Target, a glycosyltransferase from *Citrobacter freundii* (possibly one domain of it): MSTGVKRLLYPAFPRTFKNFNILLDAMAILKKQQIHIYNKLNIILTFNKGMTKFGDFIIFECERRGLQNIHFIGLKSKEKLDDIYRNETDALIFPSKLETWGLPLSEAKEFKLPILSADLPYAHETIGNYERVNFFKPDDAVLLAEKLAAFSQGEDIFGPTTFTDDPAYLVSHSWAELAKQIIDSLEMK

Starting binder, a 65-residue minibinder: MPLDSPHGRYPIEQAYSDEEKAELMIDILEFNLEFNPKLSDDQRAEYRDLIRQLKRLLRKIRRAQ

Structure prediction before any mutation:
């Protein structure tokens, strides 16, 4: 059973659909209610000040809320990111609400890392039959905090995937095609 | 950083309001215009046109609220 600090990596450019807020909220819950668990968790984000206004806001919110265990390490080259996956990462955490691929999911699989992932169709497609996964609802910070606490205590929370196909999701072959589908839908209202 | 991919499933229709759909799509297209070096001139023109249409719809949605 691990007694050390856990490091969860989320490689992402700072955009709203990447859903950093659930990470802040879950860590804040842990800090308030289970400080000893909070102290054993670190979230590593691969952006820093000056990249986007939204990223700056996320950094400010971490500071304002005293969330010192969320770290902003800046952009990393492919080579450096691979080194972090290999040598400095206990799990990938991937809360993104919208992806075409979710490349970090594929990368984490290559490095045999456990994955905490948003429970969304794109993630199920990219994860496939990979067994070291735990899915969380992308809008449920309480549940995510519970999963993080279990993980920090050395519990094996990773198991067989389940996949629910929801036909209401849009299927698209490009960003332009998706945009046109959304525009057409909005104009019919 | 992965920028653009031409396929997949997008959880937009049921998970997001009309306002959120427009906002998210604008954000994605603007991100690609700024940071995706693989876009051709024709794709850039198309993205700008789509952004213009989405912004018009977004204003319409906001006025109706």
């Amino acid at each position: 059973m691990s007694t050390g600090v856990k490091r969860l990596l989320y490689p992402a450019f700072p955009r709203t659909f990447k859903n950093f807020n659930i990470l802040l909220d879950a860590m804040a819950i842990l800090k308030k209610q289970q400080i000893h668990i909070y102290n054993k968790l670190n979230i590593i984000l691969t952006f820093n000040k000056g990249m986007t206004k939204f990223g700056d806001f996320i950094i400010f919110e971490c500071e304002r809320r005293g969330l010192q265990n969320i770290h902003f390490i800046g952009l990393k080259s492919k080579e450096k990111l691979d080194d972090i996956y290999r040598n400095e990462t206990d799990a990938l955490i991937f809360p993104s609400k919208l992806e075409t691929w979710g490349l970090p999911l594929s990368e984490a699989k290559e490095f045999k890392l456990p994955i905490l992932s948003a429970d969304l169709p794109y993630a199920h497609e990219t994860i496939g039959n990979y067994e070291r996964v735990n899915f969380f609802k992308p809008d449920d910070a309480v549940l995510l905090a519970e999963k993080l606490a279990a993980f920090s205590q050395g519990e094996d929370i990773f198991g067989p995937t389940t996949f629910t196909d929801d036909p209401a999701y849009l299927v698209s072959h490009s960003w332009a095609e998706l945009a046109k589908q959304i525009i057409d839908s909005l104009e019919m209202k | 950083m992965p920028l653009d991919s031409p396929h997949g499933r997008y959880p937009i229709e049921q998970a997001y309001s009309d306002e959120e759909k427009a906002e998210l799509m604008i954000d994605i297209l603007e991100f690609n215009l700024e940071f995706n070096p693989k876009l051709s001139d024709d794709q850039r023109a198309e993205y700008r046109d789509l952004i213009r249409q989405l912004k018009r719809l977004l204003r319409k949605i906001r006025r109706a609220q």

The binder opens with a long loop, residues 1 to 17, followed by two helices. In the starting model, the loop runs along the target's Leu98 to Trp101, Glu125 and Asp165 to Ser172. Helix 1 lies over the target's Phe13, Arg15, Phe17 and Trp175, and helix 2 lies along the target's helix from Trp175 to Glu187. The site therefore mixes greasy and aromatic surface with charged residues of both signs.

Every structure and binding outcome here is a computed prediction; no measured affinity supports any of them. Each step makes its substitutions together on the reference, the best design so far. A set that ranks better becomes the new reference; otherwise the reference stays.

### Step 1

Q: Leu24 and Asp27 sit on helix 1, and Glu46 on helix 2. How does p.Leu24Gln + p.Asp27Glu + p.Glu46Asp fare?

A: It ranks worse, so the reference stays. Leu24 lies against the target's Phe17, while Gln24 moves to Leu98. Asp27 has a salt bridge and a backbone hydrogen bond to the target's Arg15, and Glu27 keeps neither. Asp46 loses the salt bridge to the target's Lys180. The loss of two charge pairings probably matters, though the step can't apportion blame.

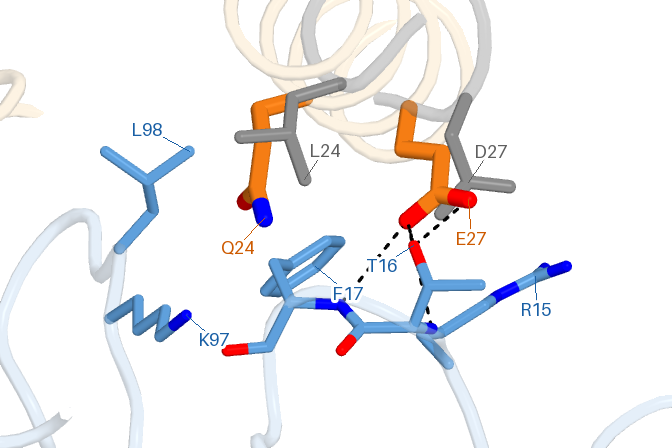
The substitutions p.Leu24Gln and p.Asp27Glu, with old side chains in gray, new ones in orange and the target's Arg15, Thr16, Phe17, Lys97 and Leu98 in blue. Throughout, dashed lines are the polar contacts of just the one model drawn; a bond that most other predictions lack is treated as absent in the text.

### Step 2

Q: His7 is in the loop, and Asp18 begins helix 1. What happens with p.His7Tyr + p.Asp18Trp?

A: The pair is predicted to be harmful and is not kept. In the reference, His7 rests against the target's Trp101, and Asp18 forms a salt bridge with the target's Lys189. The variant's placement is too uncertain to compare contacts. Tryptophan has no charge to offer Lys189, which may be part of the problem.

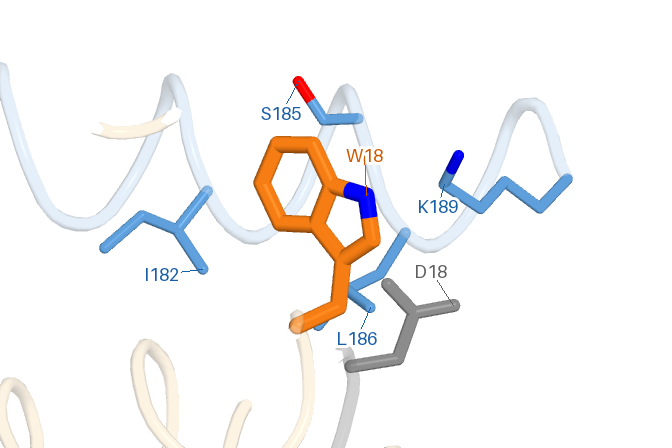
The substitution p.Asp18Trp near the target's Ile182, Ser185, Leu186 and Lys189.

### Step 3

Q: Both positions are on helix 1. Is p.Leu29Ala + p.Phe31His tolerated?

A: No, it is predicted to be strongly damaging, and the reference stands. Leu29 has only slight contact with the target's Trp175 and Ala179, whereas Phe31 lies against Phe13 and Arg15. The model finds no reliable placement for the variant. Both changes reduce greasy surface, a likely but unproven cause.

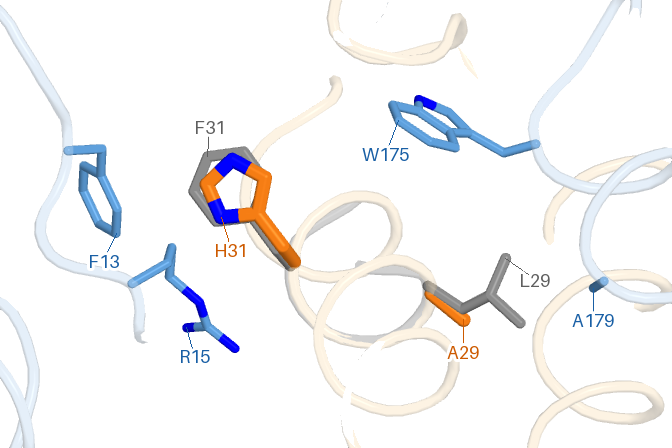
The substitutions p.Leu29Ala and p.Phe31His, with the variant laid onto the earlier design's pose, near the target's Phe13, Arg15, Trp175 and Ala179.

### Step 4

Q: Ala15 is a loop residue without steady target contact, Lys21 grazes the target's Ile182, and Ile28 lies against Phe17, Leu98 and Trp175. What does p.Ala15Tyr + p.Lys21Trp + p.Ile28Val do?

A: This set ranks better and becomes the reference. Tyr15 now meets the target's Leu120 and Pro121, Trp21 covers Leu98 and Ile182, and Val28 keeps all three of its predecessor's contacts. The two added aromatic rings plausibly help by burying more greasy surface, but the three substitutions are not tested apart.

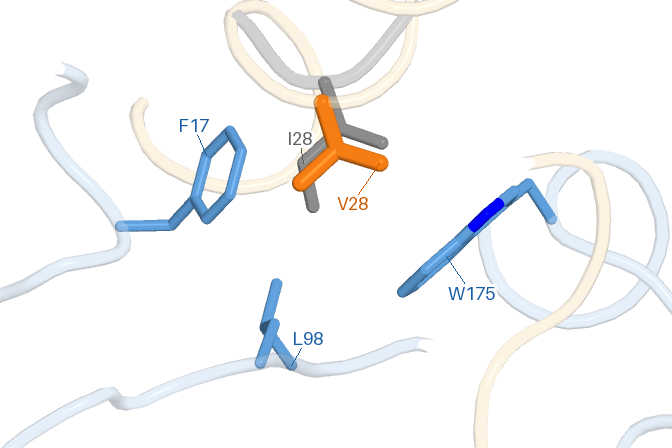
The substitution p.Ile28Val beside the target's Phe17, Leu98 and Trp175.

### Step 5

Q: Asp4 is in the loop and Glu30 on helix 1, each with only light target contact. Does p.Asp4Ser + p.Glu30Ser matter?

A: It is predicted to bind worse, so it is dropped. Ser4 still grazes the target's Thr100 and Trp175, and Ser30 still grazes Arg15. Elsewhere, Asp27 loses its backbone hydrogen bond to Arg15. These small shifts don't fully explain the result; removing two negative charges, one of them near Arg15, may contribute.

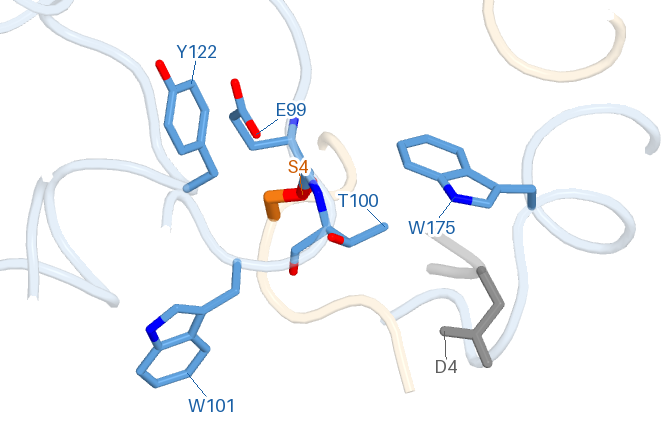
The substitution p.Asp4Ser, with the old binder laid onto the new pose, near the target's Glu99, Thr100, Trp101, Tyr122 and Trp175.

### Step 6

Q: Arg9 is in the loop and Asn32 on helix 1. What is the effect of p.Arg9Gln + p.Asn32Gln?

A: The variant ranks far worse, leaving the reference unchanged. Arg9 forms salt bridges with the target's Glu125 and Asp165 and lies against Val171; Asn32 only grazes Trp175. With no dependable pose, the new contacts are unknown. Glutamine is uncharged and cannot replace those salt bridges, which makes position 9 the likelier source of harm.

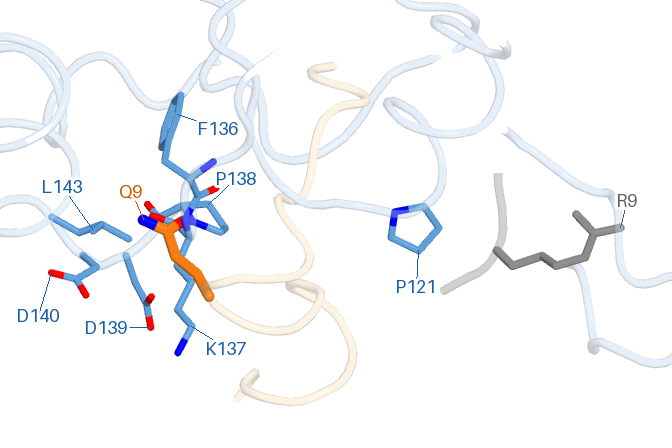
The substitution p.Arg9Gln, with the variant laid onto the earlier design's pose, with the target's Pro121, Phe136, Lys137, Pro138, Asp139, Asp140 and Leu143.

### Step 7

Q: Ile12 is in the loop, and Asp27 is on helix 1. Can the binder absorb p.Ile12Met + p.Asp27Ala?

A: Apparently not: the pair is predicted to be severely harmful and goes no further. Met12 trades the target's Gln181 for Leu170. Ala27 has no steady contact, where Asp27 has a salt bridge to Arg15 and hydrogen bonds to Arg15 and Thr16. The whole pose shifts as well. Alanine's lack of charge and polarity fits the loss, although Met12 may share in it.

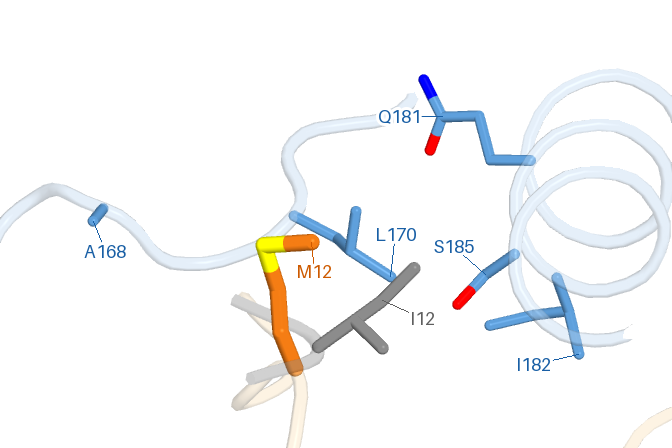
The substitution p.Ile12Met near the target's Ala168, Leu170, Gln181, Ile182 and Ser185.

### Step 8

Q: Two greasy residues of helix 1 become smaller in p.Leu24Ala + p.Phe31Leu. How does the design rank?

A: It ranks worse, and the reference holds. Ala24 keeps contact with the target's Phe17 but loses Lys97. Leu31 has no steady contact, whereas Phe31 touches Phe13, Arg15 and Phe17. New loop hydrogen bonds to Ser172 and Leu170 don't rescue the ranking. The smaller side chains probably leave greasy target surface less well covered.

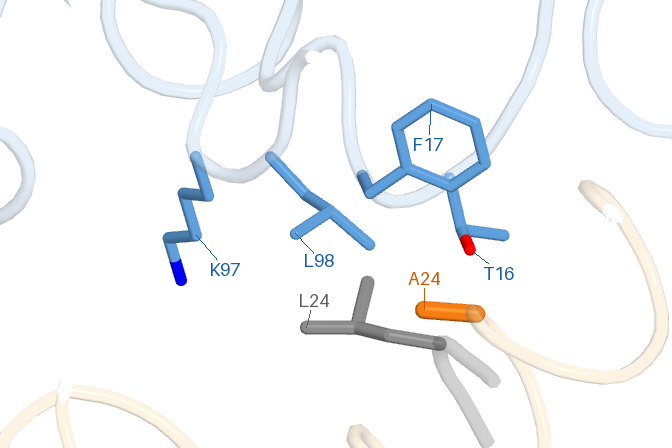
The substitution p.Leu24Ala near the target's Thr16, Phe17, Lys97 and Leu98.

### Step 9

Q: Ala22 and Asp27 are both on helix 1. Is p.Ala22Val + p.Asp27Asn a safe exchange?

A: It is predicted to be highly damaging and is set aside. Ala22 just grazes the target's Leu186, while Asp27 holds Arg15 and Thr16 through its salt bridge and hydrogen bonds. The variant can't be placed with confidence. Asparagine is close to aspartate in size but has no charge, so losing the pairing with Arg15 is a reasonable suspect.

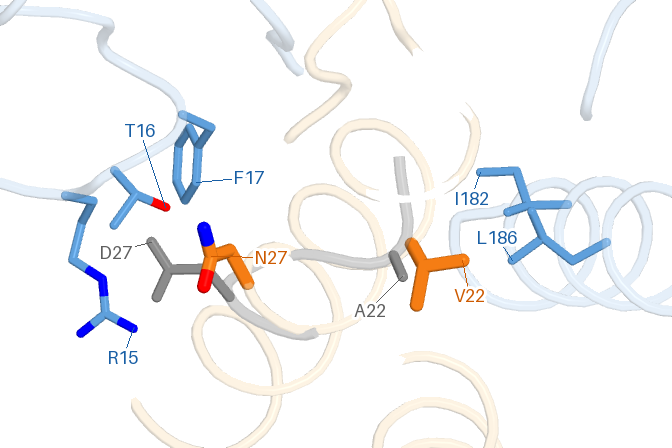
The substitutions p.Ala22Val and p.Asp27Asn, with the variant laid onto the earlier design's pose, near the target's Arg15, Thr16, Phe17, Ile182 and Leu186.

### Step 10

Q: Tyr16 ends the loop region and Phe31 is on helix 1. What follows from p.Tyr16Asp + p.Phe31Gln?

A: A far worse ranking follows, with no change of reference. Tyr16 lies against the target's Lys97 and hydrogen-bonds to its backbone; Phe31 covers Phe13, Arg15 and Phe17. The variant yields no trustworthy pose. Both substitutions remove an aromatic ring, which probably weakens the greasy contacts, but their effects can't be separated.

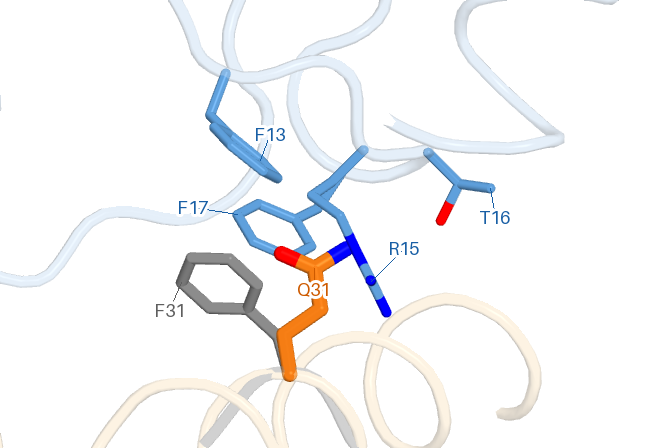
The substitution p.Phe31Gln, with the variant laid onto the earlier design's pose, near the target's Phe13, Arg15, Thr16 and Phe17.

### Step 11

Q: If aromatic rings can suit this site, do more of them help? The step is p.Pro2Phe + p.Pro6Tyr + p.Met25Tyr.

A: Not here: the set is predicted to bind far worse, and the reference remains. Pro2 grazes the target's Thr100. Pro6 sits among Ser172, Ser174, Trp175 and Leu178, and Met25 on helix 1 touches Leu178, Ala179 and Ile182. The model cannot settle the new arrangement. Bulkier rings may not fit where these residues already sit close to the target.

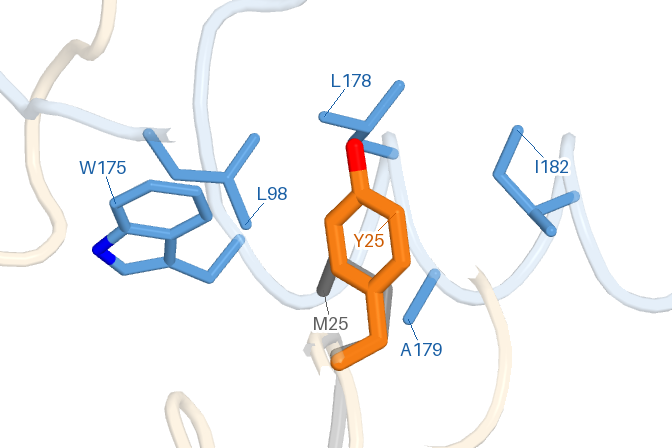
The substitution p.Met25Tyr near the target's Leu98, Trp175, Leu178, Ala179 and Ile182.

### Step 12

Q: Ile12 and Tyr15 are in the loop, and Val28 is on helix 1. What does p.Ile12Met + p.Tyr15Gly + p.Val28Arg do?

A: It is predicted to be very harmful and is not carried forward. Ile12 contacts the target's Gln181, Tyr15 contacts Leu120 and Pro121, and Val28 contacts Phe17, Leu98 and Trp175. No clear pose emerges for the variant. A charged arginine among greasy neighbors and the loss of Tyr15's ring are both plausible causes.

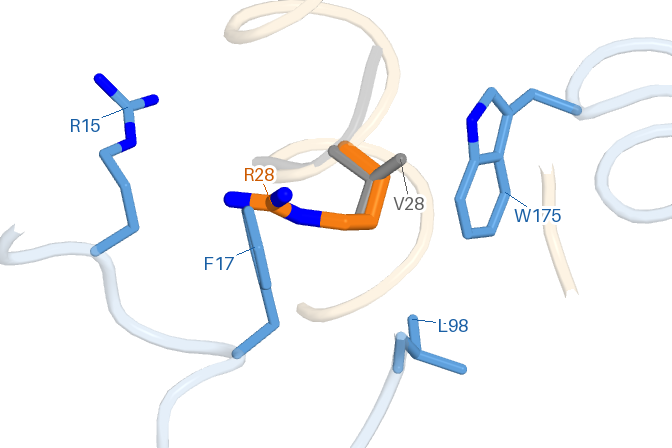
The substitution p.Val28Arg, with the variant laid onto the earlier design's pose, near the target's Arg15, Phe17, Leu98 and Trp175.

### Step 13

Q: Gln14 has no steady contact, and Tyr16 hydrogen-bonds to the backbone of the target's Lys97. What does p.Gln14Lys + p.Tyr16Phe change?

A: The pair is predicted to be advantageous and becomes the reference. Lys14 gains a hydrogen bond to the target's Tyr169. Phe16 gives up the hydrogen bond to Lys97 but still lies against that residue and adds Leu120. Nearby, Tyr15 also gains a hydrogen bond to Tyr169. Keeping the ring at 16 seems to matter more than keeping its hydroxyl, though Lys14 may supply the benefit.

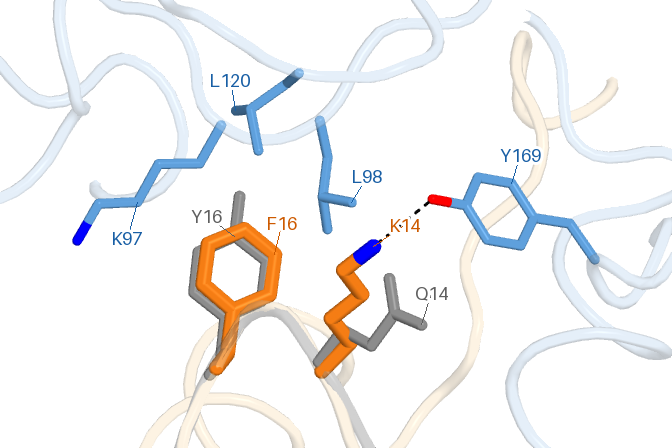
The substitutions p.Gln14Lys and p.Tyr16Phe near the target's Lys97, Leu98, Leu120 and Tyr169.

### Step 14

Q: Tyr10 is in the loop and Leu57 on helix 2. Is p.Tyr10Lys + p.Leu57Arg an improvement?

A: It ranks worse, so the reference persists. Tyr10 touches the target's Leu98 and shares a backbone-to-backbone hydrogen bond with Leu170; Lys10 has no steady contact. Arg57 stays near Leu186 and Glu187 but leaves Ile183. Replacing two greasy side chains with charged ones probably costs hydrophobic contact.

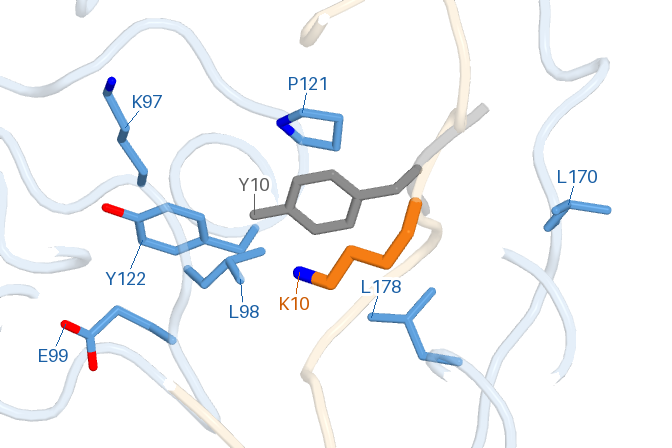
The substitution p.Tyr10Lys near the target's Lys97, Leu98, Glu99, Pro121, Tyr122, Leu170 and Leu178.

### Step 15

Q: Arg9 is in the loop and Glu20 on helix 1. How does p.Arg9Leu + p.Glu20Asp turn out?

A: Much worse in the ranking, and it is discarded. Arg9 lies against the target's Tyr169 and Val171, but Leu9 moves to Leu178. Glu20 has a salt bridge to Lys97, which Asp20 exchanges for a hydrogen bond to Thr16. Losing charge at 9 and reach at 20 is a sensible explanation, with the shares unknown.

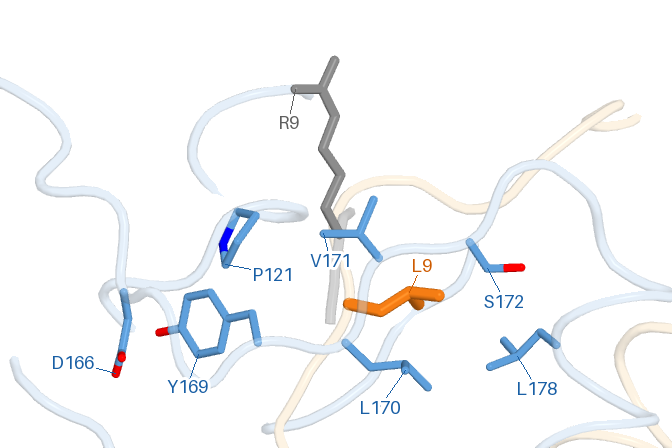
The substitution p.Arg9Leu near the target's Pro121, Asp166, Tyr169, Leu170, Val171, Ser172 and Leu178.

### Step 16

Q: Two neighboring loop positions change in p.Ile12Gly + p.Lys14Val. Does the loop cope?

A: The prediction is strongly damaging, and the reference is kept. Ile12 touches the target's Leu170, Gln181, Ile182 and Ser185, while Gly12 only grazes Ala168 and Tyr169. Val14 lacks Lys14's hydrogen bond to Tyr169 and makes no steady contact. Glycine has no side chain to fill the space, and valine cannot hydrogen-bond through its own, so both may contribute.

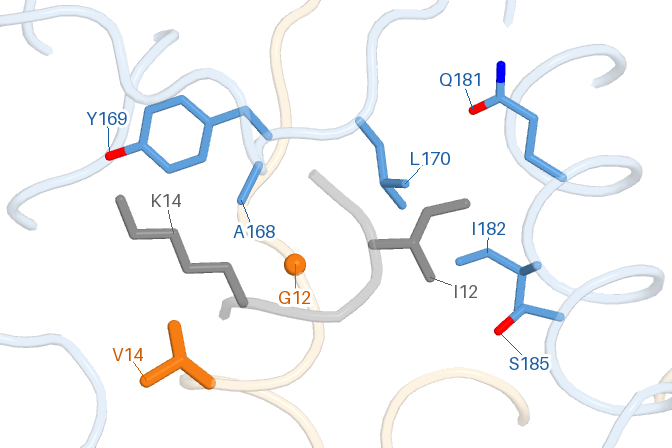
The substitutions p.Ile12Gly and p.Lys14Val near the target's Ala168, Tyr169, Leu170, Gln181, Ile182 and Ser185.

### Step 17

Q: Pro11 in the loop rests against the target's Tyr169, and Asn32 on helix 1 grazes Trp175. What comes of p.Pro11Ala + p.Asn32Gln?

A: The design ranks better and becomes the reference. Ala11 keeps Tyr169 and adds Ala168, while the longer Gln32 makes fuller contact with Trp175. Lys14 also gains a salt bridge to the target's Asp166. These gains plausibly outweigh lost contacts at Ser5 and Ile12. Since p.Asn32Gln is accepted here, it looks less likely to be the culprit in step 6.

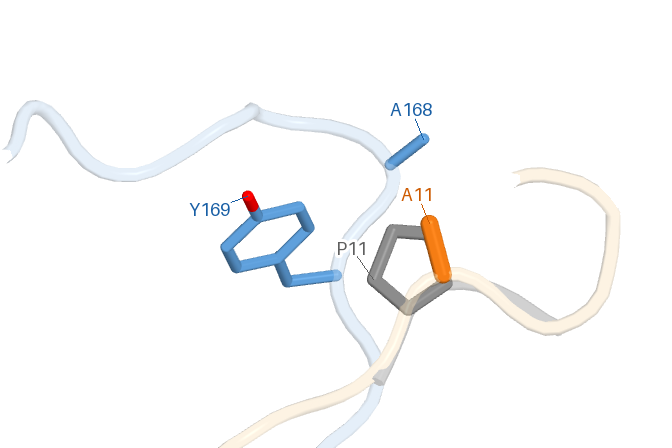
The substitution p.Pro11Ala near the target's Ala168 and Tyr169.

### Step 18

Q: Glu13 is in the loop, Phe31 on helix 1 and Tyr47 on helix 2. What is the verdict on p.Glu13Asp + p.Phe31Trp + p.Tyr47Leu?

A: The set is predicted to be tolerated, ranking about level, so the reference is not replaced. Asp13 loses a slight contact with the target's Ser185. Trp31 keeps Arg15 and Phe17 and swaps Phe13 for Trp175, and Leu47 stays against Ala176. Another large greasy ring at 31 seems acceptable, with small gains and losses elsewhere roughly balancing.

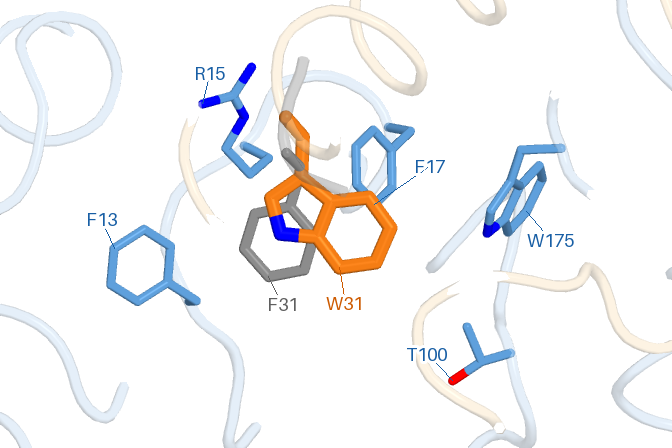
The substitution p.Phe31Trp near the target's Phe13, Arg15, Phe17, Thr100 and Trp175.

### The final design

The best design is the reference from step 17, which ranks far better than the start. It carries the substitutions of steps 4, 13 and 17.

Final binder: MPLDSPHGRYAIEKYFSDEEWAELMIDVLEFQLEFNPKLSDDQRAEYRDLIRQLKRLLRKIRRAQ

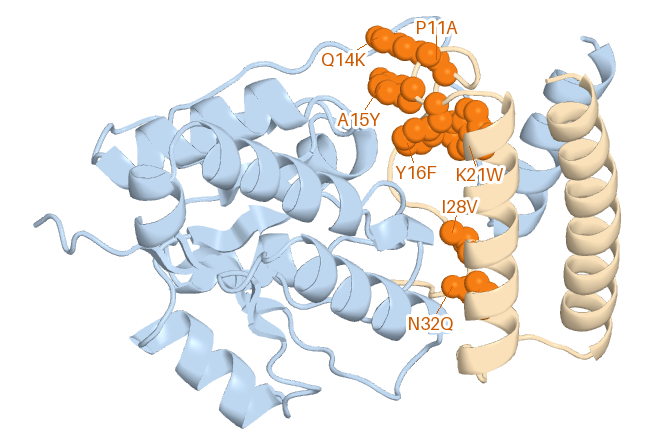
The whole final complex, with the target in pale blue, the binder in pale orange and the side chains that differ from the start as orange spheres.

### What this target wants

Q: Which positions carry the interface, and what does each need?

A: The predictions favor charge where the target offers its opposite. Asp27 faces Arg15, and glutamate, alanine and asparagine all rank worse there, though always alongside other substitutions. Arg9 pairs with Glu125 and Asp165, and both uncharged replacements come with large losses. Asp18, Glu20 and Glu46 pair with Lys189, Lys97 and Lys180, and Lys14 meets Tyr169 and Asp166.

Between these charges, the predictions favor greasy side chains of the right size. Leu24, Met25 and Val28 cover the stretch from Phe17 and Leu98 to Trp175 and Ile182. Position 31 favors a large greasy ring: phenylalanine and tryptophan rank about level, while histidine, leucine and glutamine appear only in worse sets. Tyr15, Phe16 and Trp21 add rings over Leu98, Leu120 and Pro121, and Leu57 covers Ile183 and Leu186 on helix 2.

Q: What is best avoided?

A: The predictions disfavor removing charge at 9 or 27, shrinking or polarizing 24 and 31, and placing a charge at 28. They also give no support to adding bulk at 2, 6 and 25 together, or to methionine or glycine at 12. Most of these warnings come from combined substitutions, so they are strong hints rather than isolated effects.